# Designing a minibinder against a Methanoculleus plasmid stabilization system protein

The target was a plasmid stabilization system protein from Methanoculleus.

Target sequence: MYALIYSPGAQKDVAGLPRDMAVRIHTSLKKIKADLYNHVRKLEGSFAVPLYSYRIGQYRCILTIEDNKLVIFVVEIGYKNISRKY

Starting binder sequence: SNAAFLFLGPDTFVVPSPDKYPEAYNAFMAMLNTDDLPEVFENLSYEKKKNGDPIKTLKKVIKKTKNKDPKKALKALIKVVKKLLAQ

Here is the predicted structure of the unmutated complex.
């Protein structure tokens, strides 16, 4: 079972969202744990670790995933086009 | 806040701010770097579900943790959490 961990940056991002959207995003992230790789898209690029994107409506979550530790680490949450930075 | 990283549900954690709570951040990151992290988080999730109190949760997980490194990291974490809750 994956542990879901929010980075300090992701916590700031969540605090800036409408509460309904913050709850929806968190609930959705918990749900996809059972079938994680079918719900995320691996971002292309030269990153220090693999990055993944998960879309919920007009918001995207940027994640790292450590399978050997069963950790999903939420790096950033943004409103549309956040994936372009990567 | 810093103690809240244990309260977002049994399987959810937040990294303490390294700027505001550097000791909590260091203890949490030390825990993340230990072996047997899946077992540690599984025990944390179980005890969080049974309790609502972060100190009780950490005490029980510390007792269950047999490996030295994660146990040491959890002991450092509970000290910091106690300090922060006392403020």
């Amino acid at each position: 079972m994956y542990a879901l961990i929010y980075s300090p940056g992701a916590q700031k991002d969540v605090a800036g969202l409408p509460r309904d959207m913050a709850v929806r995003i968190h609930t959705s992230l918990k749900k996809i744990k059972a079938d994680l790789y079918n719900h995320v898209r691996k971002l292309e690029g030269s990153f220090a670790v693999p990055l993944y994107s998960y879309r919920i409506g007009q918001y995207r979550c940027i994640l790292t995933i450590e399978d050997n530790k069963l950790v999903i680490f939420v790096v950033e949450i943004g409103y549309k086009n956040i994936s372009r930075k990567y | 806040s810093n103690a809240a990283f244990l309260f977002l549900g049994p399987d959810t954690f937040v990294v303490p701010s390294p700027d505001k709570y550097p000791e909590a951040y260091n203890a949490f990151m030390a825990m993340l770097n230990t072996d047997d992290l899946p077992e540690v988080f599984e025990n944390l999730s179980y005890e969080k579900k049974k309790n609502g109190d972060p100190i009780k949760t950490l005490k029980k997980v510390i007792k269950k943790t047999k490996n030295k490194d994660p146990k040491k990291a959890l002991k450092a974490l509970i000290k910091v959490v106690k300090k922060l809750l006392a403020q």

All structures and binding outcomes described here are computational predictions, and none was measured in an assay.

Round 1. F28L, in the binder's first helix, was predicted to be severely damaging. F28 had rested against I5 on a target strand, and with leucine the model found no reliable placement for the binder. Leucine is also hydrophobic, so its shorter, branched shape may have been the difficulty. The starting design remained the template, the best design so far and the basis for the next change.

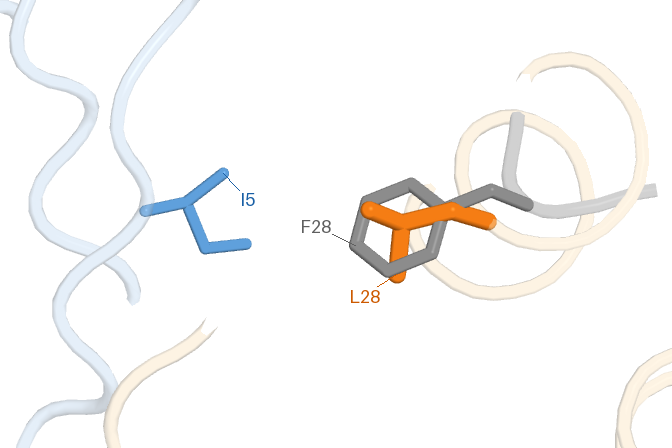
F28L beside target I5, with the old side chain in gray, the new one in orange and the target in blue. In every panel, a dashed line is a polar contact in that particular model; the discussion ignores those that don't recur across predictions.

Round 2. F41K, in the second helix, made the binder far less likely to bind, by the model. The phenylalanine had covered target A3, I5 and V71, whereas the lysine variant could not be positioned with confidence. Those target residues are all nonpolar and probably offered nothing to offset the cost of burying a charge.

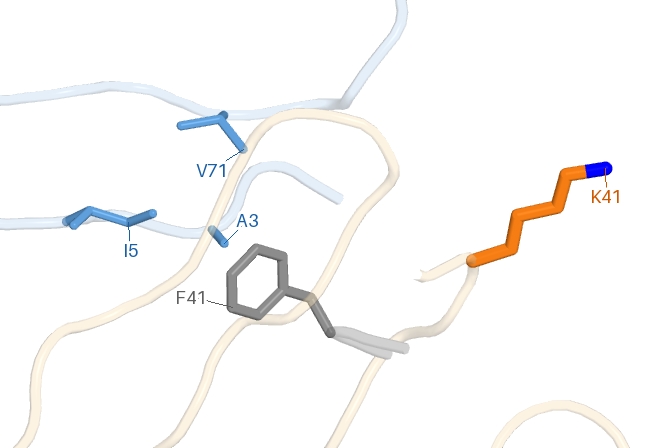
F41K laid onto the template's pose, with target A3, I5 and V71.

Round 3. F41Y, a more conservative change at the same position, was also predicted to be highly damaging. Packing against target A3, I5 and V71 gave way to an uncertain binding arrangement. Tyrosine adds only a hydroxyl to the ring, which suggests that this patch had little room for an extra atom, particularly a polar one.

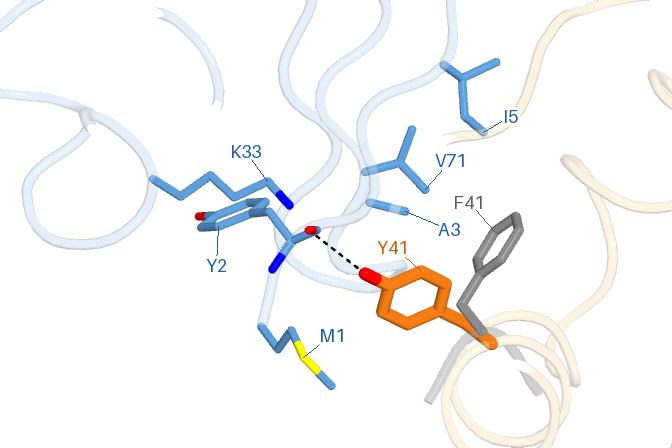
F41Y among target residues including A3, I5, K33 and V71.

Round 4. L32V, in the first helix, was predicted to be tolerated, with no real gain or loss. Valine kept the backbone hydrogen bond to target K69, a bond that needs no particular side chain. Binder P38 lost its contact with target L70 at no apparent cost. The template kept its leucine.

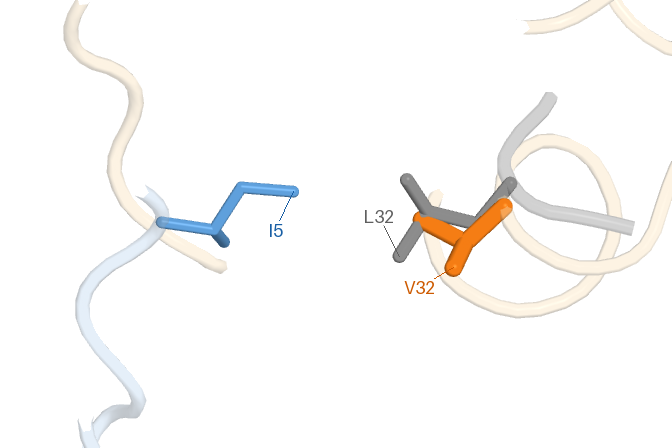
L32V shown with target I5.

Round 5. With L37Y, in the second helix, the model rated binding much less likely. L37 had lain against K69 in a target loop, but the tyrosine variant had no dependable bound structure. The hydrocarbon stem of a lysine makes a reasonable partner for leucine, and the larger ring may not have fitted beside it.

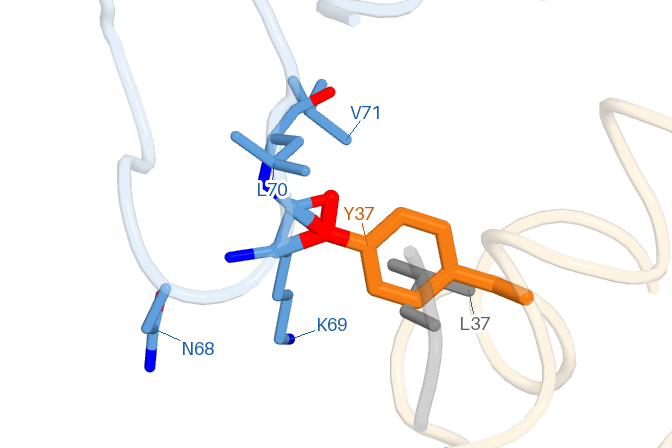
L37Y near target N68, K69, L70 and V71.

Round 6. G9D, in a loop, and D69A, in the fourth helix, were together predicted to be strongly advantageous. G9 had made no lasting contact, while D9 lay against H26 and K30 on a target helix, forming a hydrogen bond with the histidine and a salt bridge with the lysine. Binder position 69 had no stable contact before or after. Elsewhere, binder N2 gained packing with target A15 and R19 and a hydrogen bond to the backbone of target L17. Binder D11 lost its salt bridge to target K33, and binder P38 left target L70. An acid suits a histidine and lysine surface, but this round could not separate the two changes. Both entered the template.

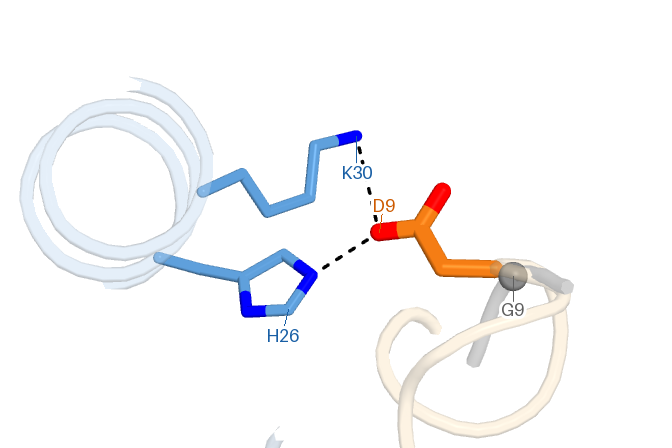
G9D with target H26 and K30.

Round 7. Y25W, in the first helix, was predicted to be very damaging relative to the new template. Tyrosine and tryptophan alike only grazed target P8, so the contacts did not explain the result.

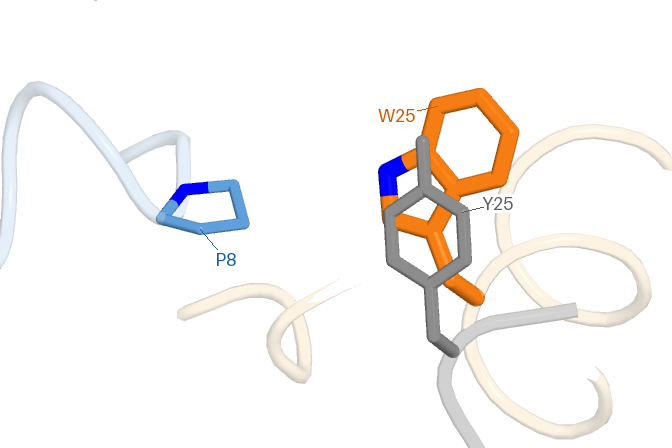
Y25W beside target P8.

Round 8. Combining L6E, in a loop, with F13L, in the first strand, left the binder far less likely to bind, by the model. Binder L6 had packed against target Y6 and H26, and glutamate held neither. L13 kept the backbone hydrogen bonds to target L4 and Y6 but lacked the ring's contact with target A3. Binder N2 also lost its contacts, although binder D11 regained the salt bridge to target K33. Reduced hydrophobic packing was a plausible cause, and either change or both could have been responsible.

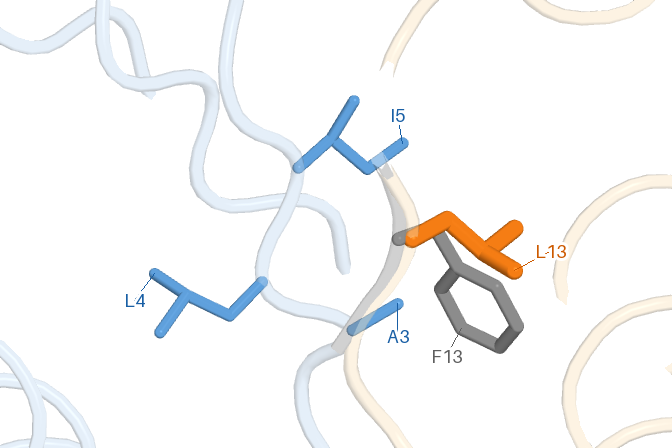
F13L with target A3, L4 and I5.

Round 9. For P16R, in the loop after the first strand, the prediction was severely damaging. Proline had only brushed target P8, yet the arginine variant had no convincing position on the target. Proline restricts the backbone, so it may have held this loop in shape. A long, charged replacement may also have been hard to accommodate.

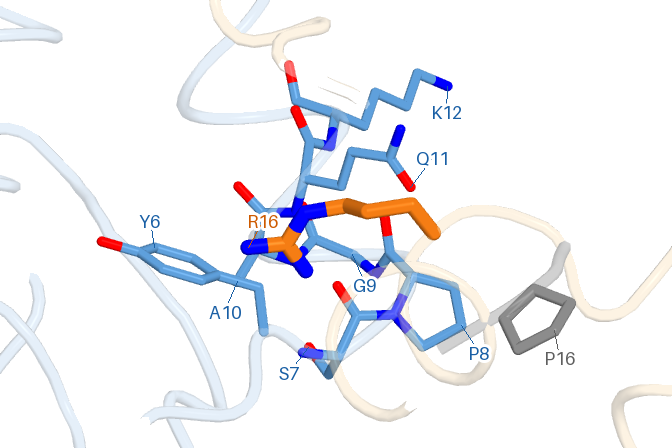
P16R laid onto the template's pose, alongside target Y6 through K12.

Round 10. L32A was predicted to be damaging. The backbone hydrogen bond to target K69 survived, but binder D9 stopped packing against target H26, and binder L37 came away from target K69. Since valine had been tolerated on the earlier template, position 32 seemed to need some hydrophobic bulk, perhaps to keep nearby parts of the binder seated.

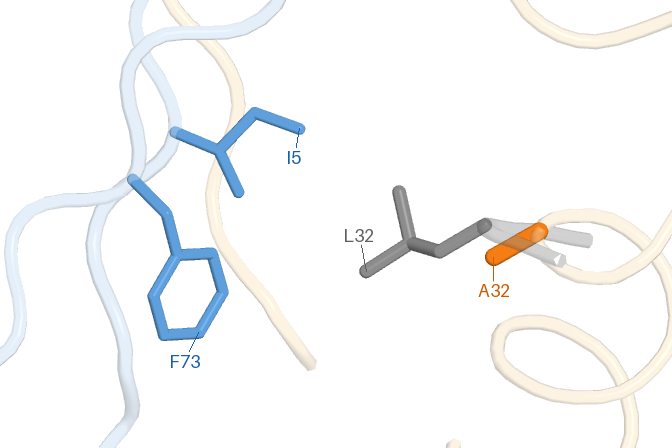
L32A with target I5 and F73.

Round 11. F28M left the binder about as likely to bind as the template, by the model, and was not adopted. Methionine did not maintain the contact with target I5. Binder L37 gained packing with target V71, while binder F5, D9 and V15 lost packing with target V14, H26 and S7, respectively. An aromatic ring thus appeared dispensable here. Flexible methionine may have fitted where branched leucine could not, though the two were tried on different templates.

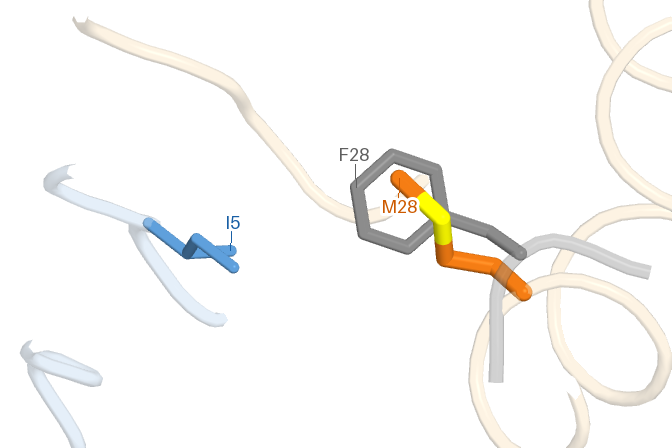
F28M next to target I5.

Round 12. F41N was predicted to be highly damaging. With a small polar amide replacing the ring that had covered target A3, I5 and V71, the model could not settle on a complex. Lysine, tyrosine and asparagine all brought polarity to this patch, and their shared outcome pointed to a need for a well-fitted, wholly nonpolar side chain.

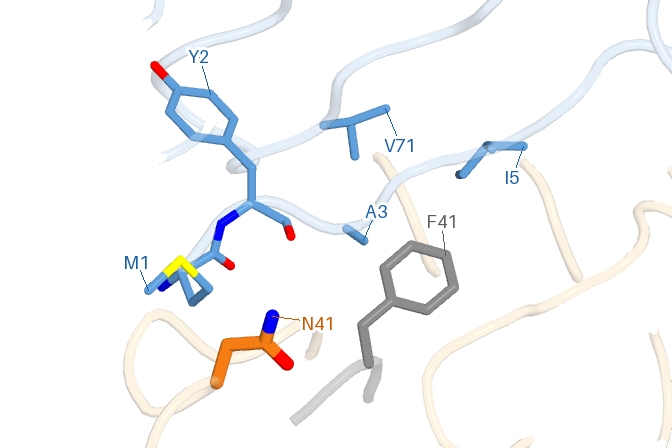
F41N laid onto the template's pose, with target M1, Y2, A3, I5 and V71.

Round 13. N33Q, at the end of the first helix, made binding more likely, by the model, and was carried into the template. Asparagine had made only marginal contact with target K69, whereas Q33 formed a backbone hydrogen bond to it. Binder D9 lost its packing against target H26. Because the new bond came from the backbone, glutamine may have helped indirectly, by adjusting how the helix ended.

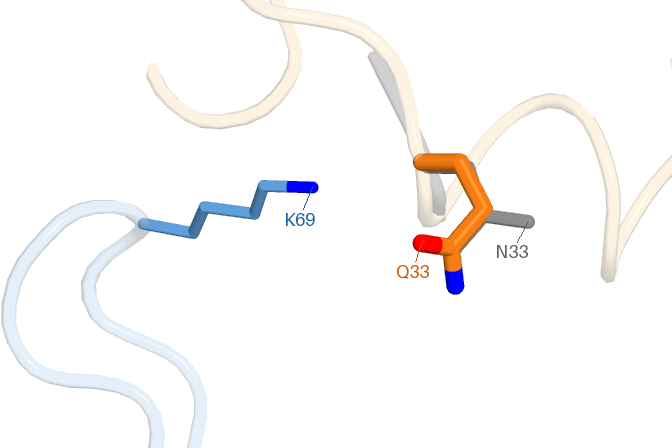
N33Q beside target K69.

Round 14. D11E, in the loop leading into the first strand, was predicted to be very damaging. Glutamate preserved the backbone pairing with target L4 and made a salt bridge to target K33, but gave up aspartate's contact with target M1. Binder A3 also gained packing against target V14 and A15. The shorter acid may have suited this loop better, although the contacts alone did not account for so large a drop.

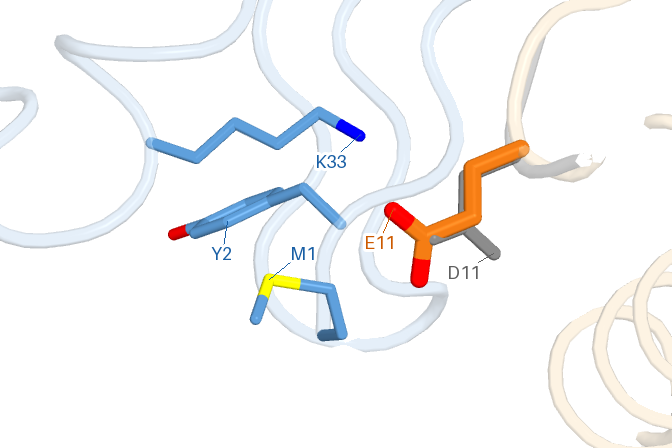
D11E with target M1, Y2 and K33.

Round 15. D9G, which restored the original glycine, made the binder less likely to bind, by the model. Aspartate's hydrogen bond to target H26 disappeared, and its packing against target K30 dwindled to a light touch. Binder N2, F5 and L6 lost packing with target R19, V23 and H26, respectively, while binder L8 reached target H26 and binder D11 paired with target K33. With binder A69 still in place, this round isolated a contribution from D9, which stayed in the template.

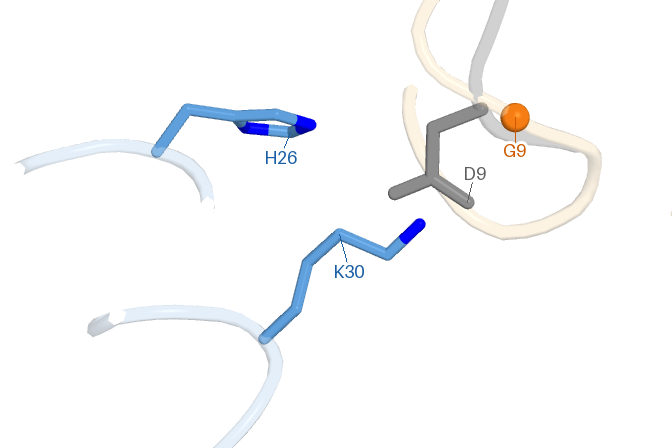
D9G with target H26 and K30.

Round 16. T34S, in the loop between the first two helices, was predicted to be advantageous, and the variant became the template. Threonine had scarcely reached target K69, but serine formed a backbone hydrogen bond to it, while binder L32 lost its own bond to that lysine. Removing threonine's methyl group may have let the loop present its backbone at a more favorable angle.

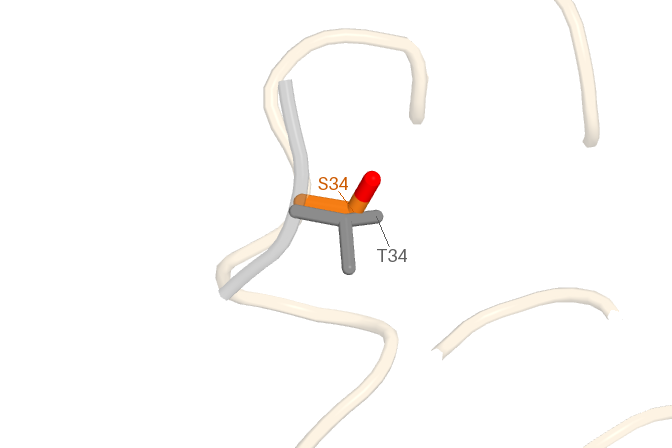
T34S, with no target residue near enough to be drawn.

Round 17. M29A, in the first helix, was predicted to be damaging. Neither residue made a persistent contact with the target, but binder L32 lost its packing against target F73. Methionine may have supported that neighbor, an example of how a side chain can matter from just behind the interface.

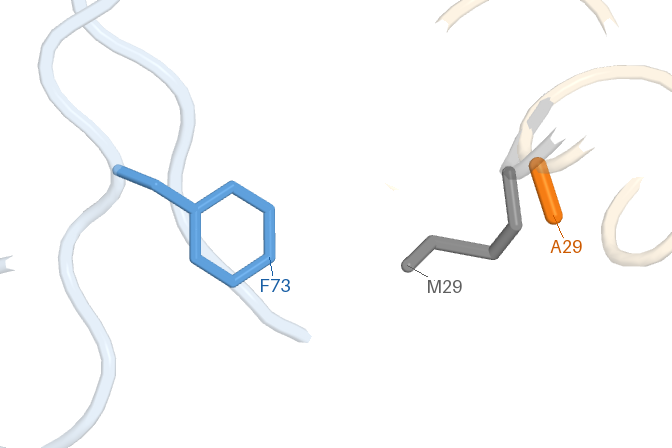
M29A shown with target F73.

Round 18. With V15P, just past the first strand, the model judged binding less likely. Proline retained the packing with target P8 and the backbone hydrogen bond to target Q11, but lost the backbone pairing with target Y6 and the contacts with target S7 and F73. Proline has no amide hydrogen to donate, which probably explains the broken pairing. New contacts from binder M29 to target F73 and from binder L32 to target I5 apparently did not compensate.

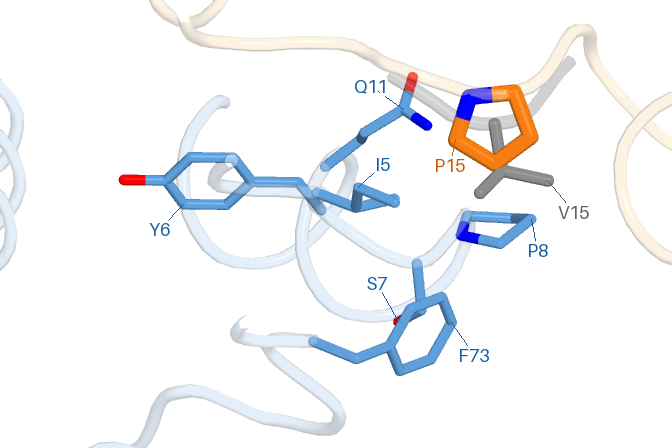
V15P among target I5, Y6, S7, P8, Q11 and F73.

Round 19. F13V, in the first strand, was predicted to be severely damaging. The backbone hydrogen bonds to target L4 and Y6 persisted and binder F5 gained a contact with target R19, but the packing against target A3 was gone. Valine generally suits strands, so the likelier problem was its short reach. Leucine had lost the same contact in round 8, though alongside a second change.

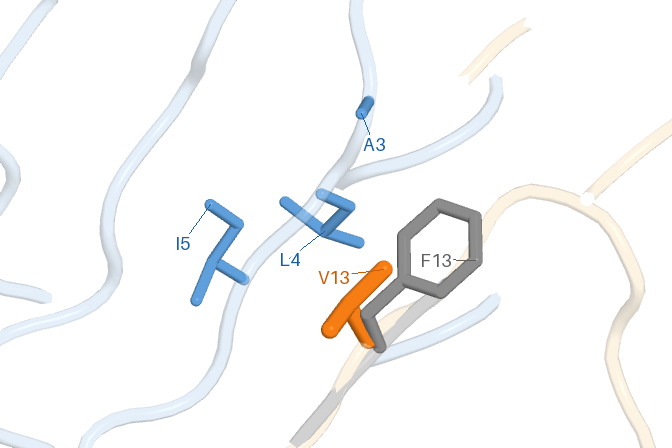
F13V with target A3, L4 and I5.

The best design overall was the template from round 16, carrying G9D, N33Q, T34S and D69A. By the model, it was far more likely to bind than the starting design, and its interface was predicted with confidence.

Final binder sequence: SNAAFLFLDPDTFVVPSPDKYPEAYNAFMAMLQSDDLPEVFENLSYEKKKNGDPIKTLKKVIKKTKNKAPKKALKALIKVVKKLLAQ

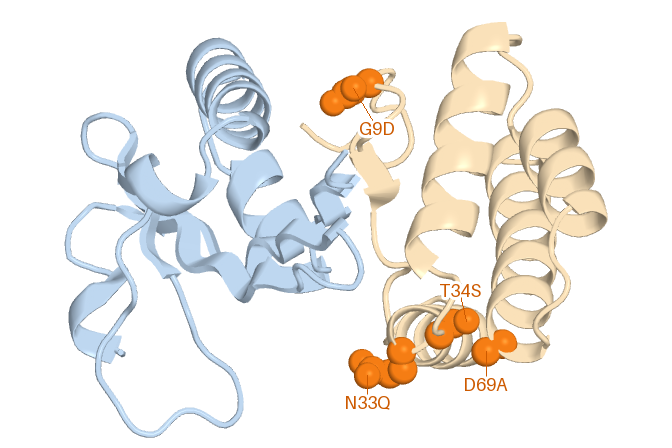
The whole final complex, with the target in pale blue, the binder in pale orange and the side chains that differ from the start as orange spheres.

The predictions for this target favor a binder that pairs its backbone with the target's first strand, using binder D11, F13 and V15 to hydrogen-bond with target L4 and Y6. Around that pairing they favor close nonpolar packing: phenylalanine at binder position 13 against target A3, phenylalanine at 41 over target A3, I5 and V71, and valine at 15 against target S7, P8 and F73. Binder position 28 accepted phenylalanine or methionine, position 32 accepted leucine or valine, and P16, Y25 and M29 were worth keeping despite little direct contact.

At the edges, the predictions favor aspartate at binder position 9, facing target H26 and K30, although only its packing with K30 persisted in the final model. Around target K69 they favor binder L37 for packing, with Q33 and S34 offering backbone hydrogen bonds. Any benefit of D69A alone remained untested.

The predictions disfavor polar groups at binder position 41, a smaller side chain at 13, proline at 15, leucine at 28, alanine at 29 or 32, and tyrosine at 37. They also disfavor lengthening binder D11 to glutamate, and no variant that gained a salt bridge to target K33 improved on its template.